# Mutating a minibinder against a Prevotella AAA family ATPase

The target, a Prevotella AAA family ATPase or possibly one domain of it: MKRKIYQQLLKWKENKDRKPLMLLGARQVGKTWIMQHFGEREYNKVAYVNCDDEPRMKQLFDLDYDINRILMTLQAITGVKVTPGDTLIILDEIQEIPRGLHSLKYFCEKAPEYHLTSSSCHPKIFVKEFSYF

The starting design, a 76-residue minibinder: PKILLREETFNFLGVEVVSRDYRDGDYLIAEVEAGKHKLVQRIFYPGDDEEEMEALFEHALKFNLIILAFILEEEQ

The two are predicted to dock like this:
Amino acid sequence: MKRKIYQQLLKWKENKDRKPLMLLGARQVGKTWIMQHFGEREYNKVAYVNCDDEPRMKQLFDLDYDINRILMTLQAITGVKVTPGDTLIILDEIQEIPRGLHSLKYFCEKAPEYHLTSSSCHPKIFVKEFSYF
Amino acid sequence: PKILLREETFNFLGVEVVSRDYRDGDYLIAEVEAGKHKLVQRIFYPGDDEEEMEALFEHALKFNLIILAFILEEEQ
């Protein structure tokens, strides 16, 4: 299963029509490790945030869904410059942010060039993409 | 080719929602359509366990409805 998941991540990275990706899994079975490992091997930079542990993320979507403001905030939190195609964004435990799931719609619409991944808890490891039309 | 497994229509927060579950090879596709909005989750699942497929479709529907609820709130 892990090998097949990694191959799906590779397919996702190379898809010109890629959509925000979510990795489901339990904390202790390595969902975070799989995403960080993928990012370290396949991208120049990884912008990782654990949404459960970062107070600055709690209010990220309270004002608006302006992609530039959100990306600047992520850069400030992580210390990593976020560049399309060059940087993998990982929003771990995205369900811990108010309106975090809703933000996926705006990334689909307004920032498809950014490689956005997220994670949430599930007993088994699955990968899925979210699309809004 | 996508194979339709289930289609259901219901009222959600005052709007008519159509939910469609598909199988397309190694992928499960969970679609919600409401007015001009269409939300889709594409899940990599190469297995054939019917109970596991049902659980994934149920999880995906809840995810789509959470996002739809936020979309509808914004339109107020």

The binder's strand 4 pairs with the target strand running from V127 to F133. Beside it, the binder's helix 1 covers target M22, L24 and the helix bearing L101, H102 and K105.

All structures and outcomes here come from prediction, and no binding was measured. Each trial mutates the working design, the best binder so far.

## Trial 1: F63→M

Problem: What does F63→M do in helix 1?

Solution: Predicted affinity is higher, and M63 is kept. Methionine retains phenylalanine's contacts with target M22, L101 and F130 but leaves L104 and K128, while binder R42 loses its salt bridge to target E129. A flexible hydrophobic chain may fit this patch more comfortably than a rigid ring.

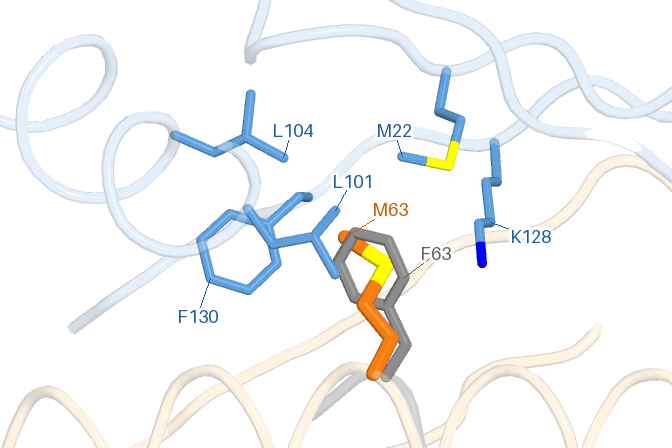
F63→M beside target M22, L101 and F130, with the old side chain gray, the new one orange and target residues blue. Here and below, any dashes link polar atoms that lie close in one sampled model; some don't hold up in repeat predictions, and the text doesn't count them.

## Trial 2: I66→Q

Problem: What follows from placing a polar group further along the helix, with I66→Q?

Solution: The ranking is about level, so I66 stays. Isoleucine rests against target L101, whereas glutamine only grazes it, suggesting a modest role for this contact. Binder R42's salt bridge returns.

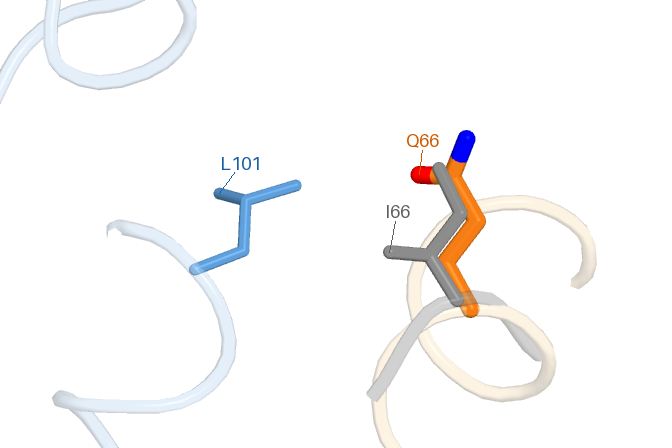
I66→Q beside target L101.

## Trial 3: F44→M

Problem: How does F44→M fare at the end of strand 4?

Solution: It ranks worse and is dropped. Phenylalanine lies against target K4, Q8 and V127. Methionine keeps the backbone hydrogen bond to V127 but packs only against Q8, and binder Y27 loses its hydrogen bond to Q8. The broad ring probably covers this surface better.

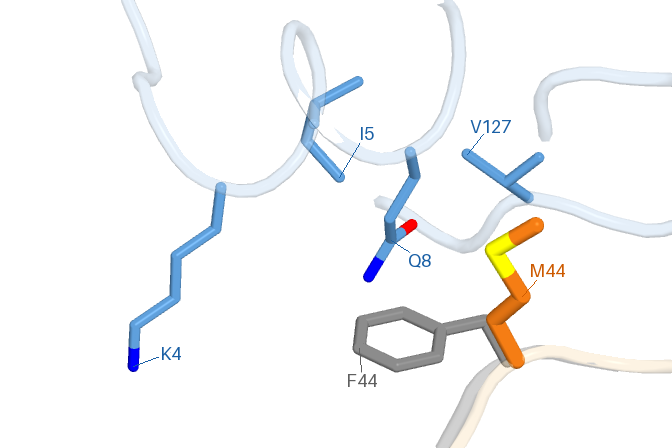
F44→M beside target K4, Q8 and V127.

## Trial 4: K38→I

Problem: What happens when K38→I removes a charge from strand 4?

Solution: Predicted affinity hardly moves, and K38 remains. Both residues hydrogen-bond to target F133 through the backbone and lean against it, so the charge appears unnecessary.

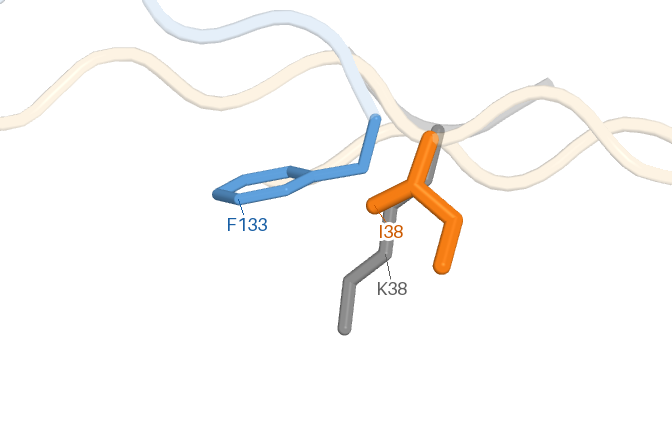
K38→I beside target F133.

## Trial 5: V40→M, F44→S, Y45→W, M63→Q

Problem: How do V40→M, F44→S, Y45→W and M63→Q work together?

Solution: The variant is inferior by the score and is set aside. M40 adds packing against target S131, and W45 preserves contact with target F126. S44 retains only its backbone bond, while Q63 trades target M22 and F130 for a hydrogen bond to K128. Lost hydrophobic packing is a plausible cause, though no mutation is isolated.

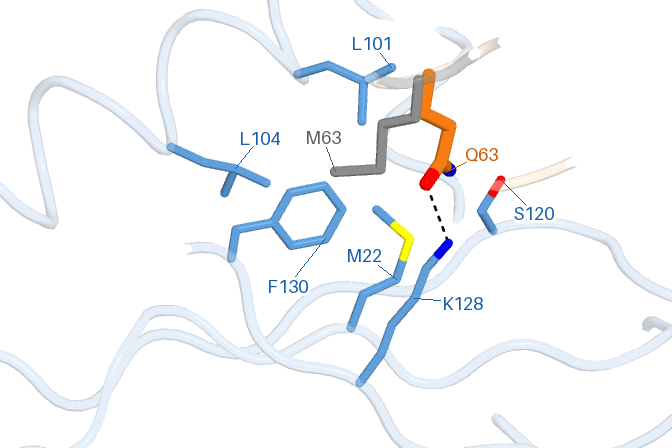
M63→Q among target M22, L101, K128 and F130.

## Trial 6: Q41→R, F70→Q, I71→K, E74→Q

Problem: What comes of Q41→R in the strand with F70→Q, I71→K and E74→Q in the helix?

Solution: This set ranks far worse and is discarded. No reliable binding arrangement emerges, so only the old contacts can guide us. Q41 hydrogen-bonds to target K128, and I71 touches target K105 and Y132; positive charges beside those lysines might be repelled.

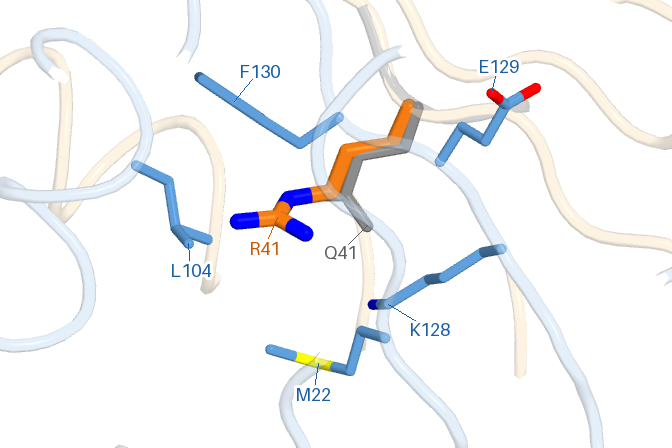
Q41→R near target K128 and F130, with the variant overlaid on the earlier design's pose.

## Trial 7: V40→S

Problem: What does V40→S do midway along strand 4?

Solution: The score shows little difference, and V40 stays. Serine gives up valine's packing against target F133 but holds the backbone bond to target S131, which may be what matters here.

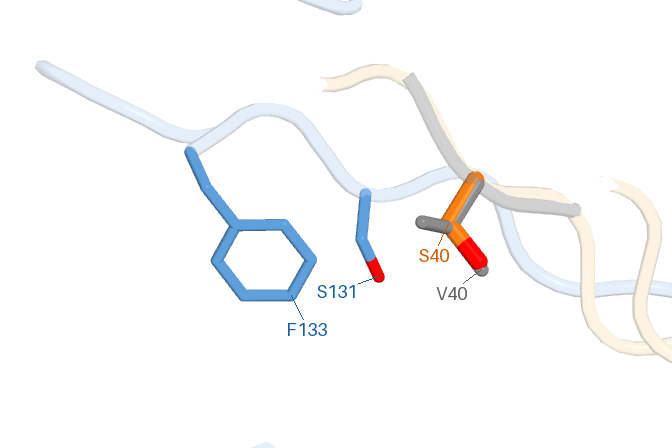
V40→S beside target S131 and F133.

## Trial 8: V40→G, R42→Y, A60→W, E74→D

Problem: How does the binder respond to V40→G, R42→Y, A60→W and E74→D?

Solution: These are expected to reduce affinity greatly, and none is kept. The binder's placement becomes uncertain. Glycine could loosen the paired strand, tryptophan could crowd target K128, which A60 only brushes, and aspartate might fall short of target H102 and Y106. We cannot separate these possibilities.

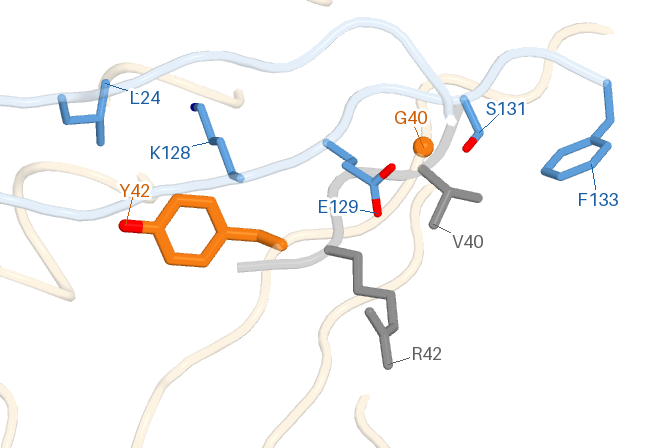
V40→G and R42→Y near target E129, S131 and F133, with the variant superimposed on the earlier pose.

## Trial 9: L39→W

Problem: What is the effect of enlarging a strand 4 side chain with L39→W?

Solution: Predicted affinity is much lower, so L39 stays. Leucine touches target F130 and Y132; tryptophan keeps only Y132. Binder F44, M63 and I67 also lose contact with target V127, F130 and H102, respectively. The bulky ring probably disturbs the fit of both strand and helix.

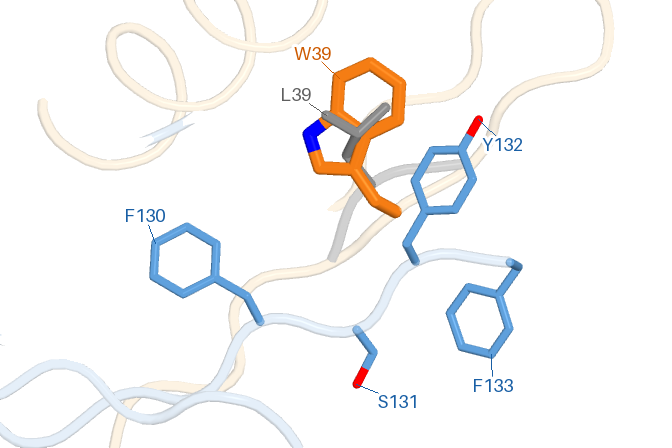
L39→W beside target F130 and Y132.

## Trial 10: H37→F, K38→Q, Q41→N, I67→K

Problem: Where do H37→F, K38→Q, Q41→N and I67→K leave the design?

Solution: It is far inferior by the score, and the mutations are dropped. The prediction cannot place the binder with confidence. I67 normally nestles among target L101, H102 and F130, where a charge would probably be costly, but the other mutations could also be responsible.

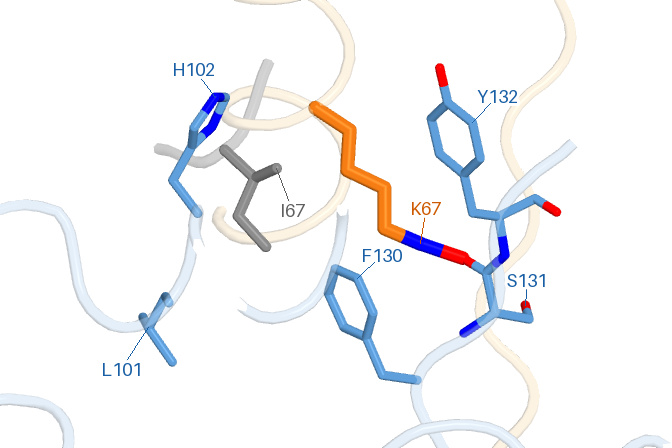
I67→K with target L101, H102 and F130.

## Trial 11: Q41→D

Problem: What does a negative charge in strand 4, Q41→D, bring?

Solution: It is expected to enhance affinity, and D41 joins the working design. Glutamine's hydrogen bond to target K128 becomes a salt bridge, and this charge pairing likely explains the gain. Elsewhere, binder F70 reaches target P98 and binder E73 pairs with target R99, while M63 leaves target F130.

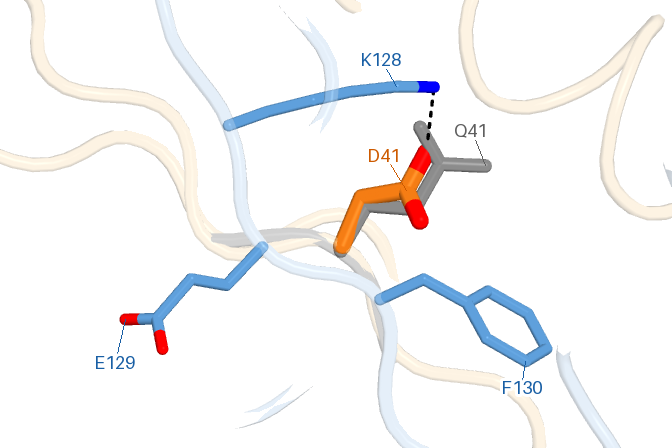
Q41→D beside target K128.

## Trial 12: H37→R, D41→N, E52→L, F70→E

Problem: What do we get from H37→R, D41→N, E52→L and F70→E?

Solution: The ranking falls steeply, so the working design stands. No dependable complex is predicted. The set removes the acids that pair with target K128 and K124, along with the histidine that bonds to target Y132. Any of these losses could contribute.

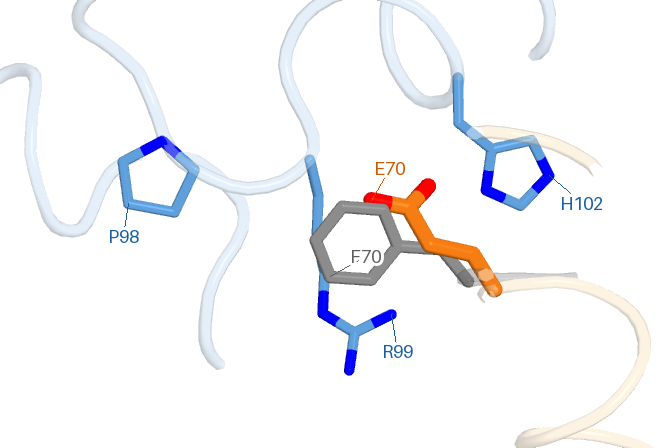
F70→E with target P98, R99 and H102.

## Trial 13: H37→F

Problem: What does H37→F do alone, early in strand 4?

Solution: It ranks much worse, and H37 is retained. Both rings pack against target Y132, but only histidine hydrogen-bonds to it, so that bond appears important. This mutation might also account for much of trial 10's decline.

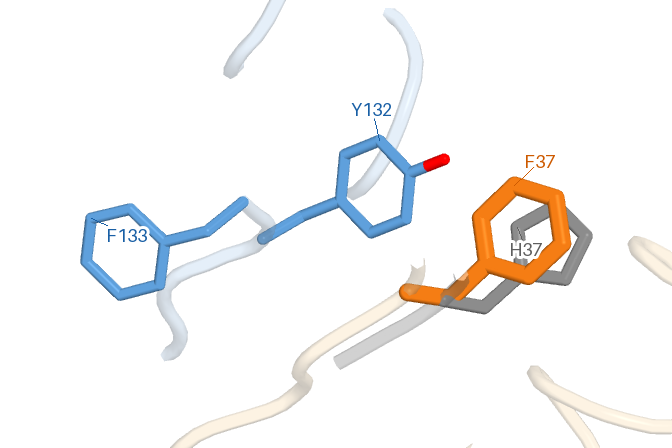
H37→F beside target Y132 and F133.

## Trial 14: E8→R, H59→Q, L61→F, F70→N

Problem: How do E8→R in strand 1 and H59→Q, L61→F and F70→N in helix 1 perform?

Solution: The combination is superior by the score, and all four are carried forward. Q59 keeps histidine's contact with target L24 and adds a hydrogen bond to K128, while binder M63 regains target F130. N70 holds target H102 but releases P98 and R99, and binder E73 loses its salt bridge. Binder positions 8 and 61 make no lasting target contact before or after. The new hydrogen bond may help, but credit belongs to the group.

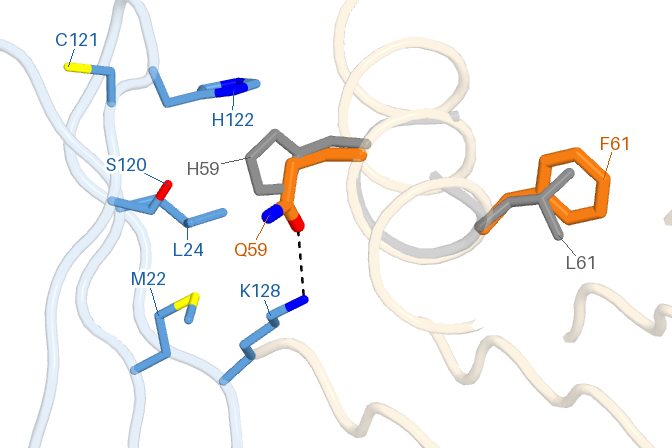
H59→Q and L61→F, shown with target M22, L24 and K128.

## Trial 15: R42→N

Problem: What follows from R42→N in strand 4?

Solution: Predicted affinity is essentially unchanged, and R42 stays. Both residues make the backbone bond to target E129. Arginine's salt bridge, which comes and goes across the trials, seems dispensable.

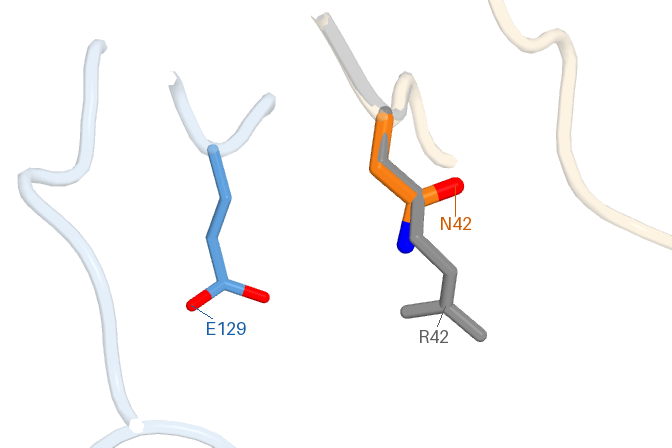
R42→N beside target E129.

## Trial 16: E73→T

Problem: What does E73→T change near the end of helix 1?

Solution: The two designs rank alike, so E73 remains. Neither side chain touches the target consistently in this setting, which fits the neutral result.

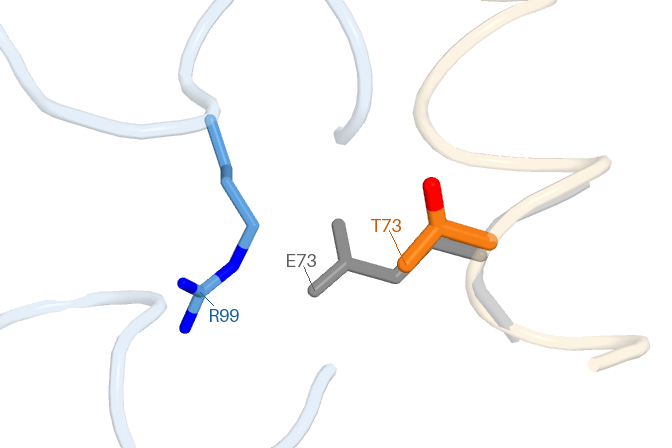
E73→T near target R99.

## Trial 17: Y27→N

Problem: How does Y27→N fare in strand 3?

Solution: It scores about the same, and Y27 stays. Asparagine loses tyrosine's hydrogen bond to target Q8, suggesting that this bond contributes little.

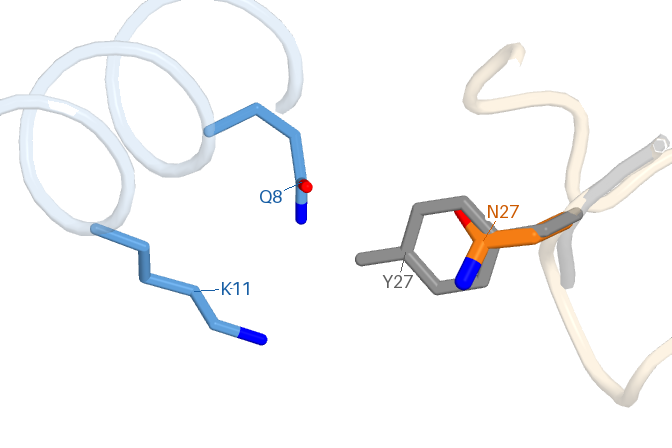
Y27→N near target Q8 and K11.

## The final design

The best design comes from trial 14 and carries E8→R, Q41→D, H59→Q, L61→F, M63 in place of F63, and F70→N. It ranks far better than the start, with a confidently predicted interface.

Its sequence: PKILLRERTFNFLGVEVVSRDYRDGDYLIAEVEAGKHKLVDRIFYPGDDEEEMEALFEQAFKMNLIILANILEEEQ

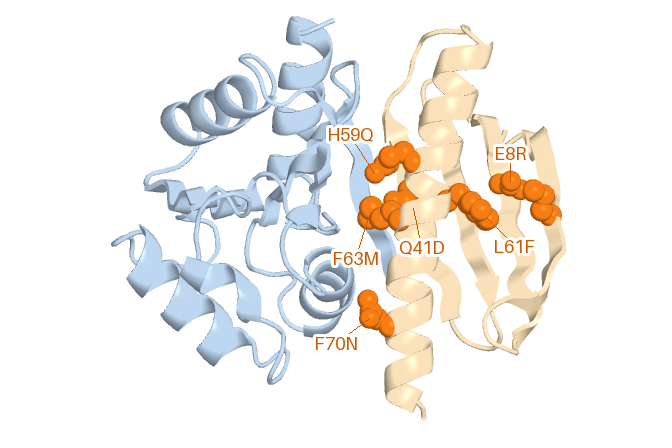
The final complex, with the target pale blue, the binder pale orange and side chains that differ from the start as orange spheres.

## What this target wants

The predictions favor a binder strand paired with target V127 to F133 through the backbone of positions 38, 40, 42 and 44. Positions 38, 40 and 42 each tolerate a different side chain, while 44 prefers phenylalanine against target K4, Q8 and V127. Along the same strand, they favor a hydrogen-bonding histidine at 37 for target Y132, a leucine-sized residue at 39 for target F130, and an acid at 41 for target K128.

In the helix, they favor flexible, hydrophobic methionine at 63 against target M22, L101 and F130. Glutamine at 59 and asparagine at 70 are supported only as part of a group. Hydrophobic I67 and I71 and acidic E52 and E74 also line the interface, though none is tested alone.

The predictions argue most clearly against tryptophan at 39, phenylalanine at 37 and losing the ring at 44. More tentatively, they discourage positive charges at 41, 67 and 71.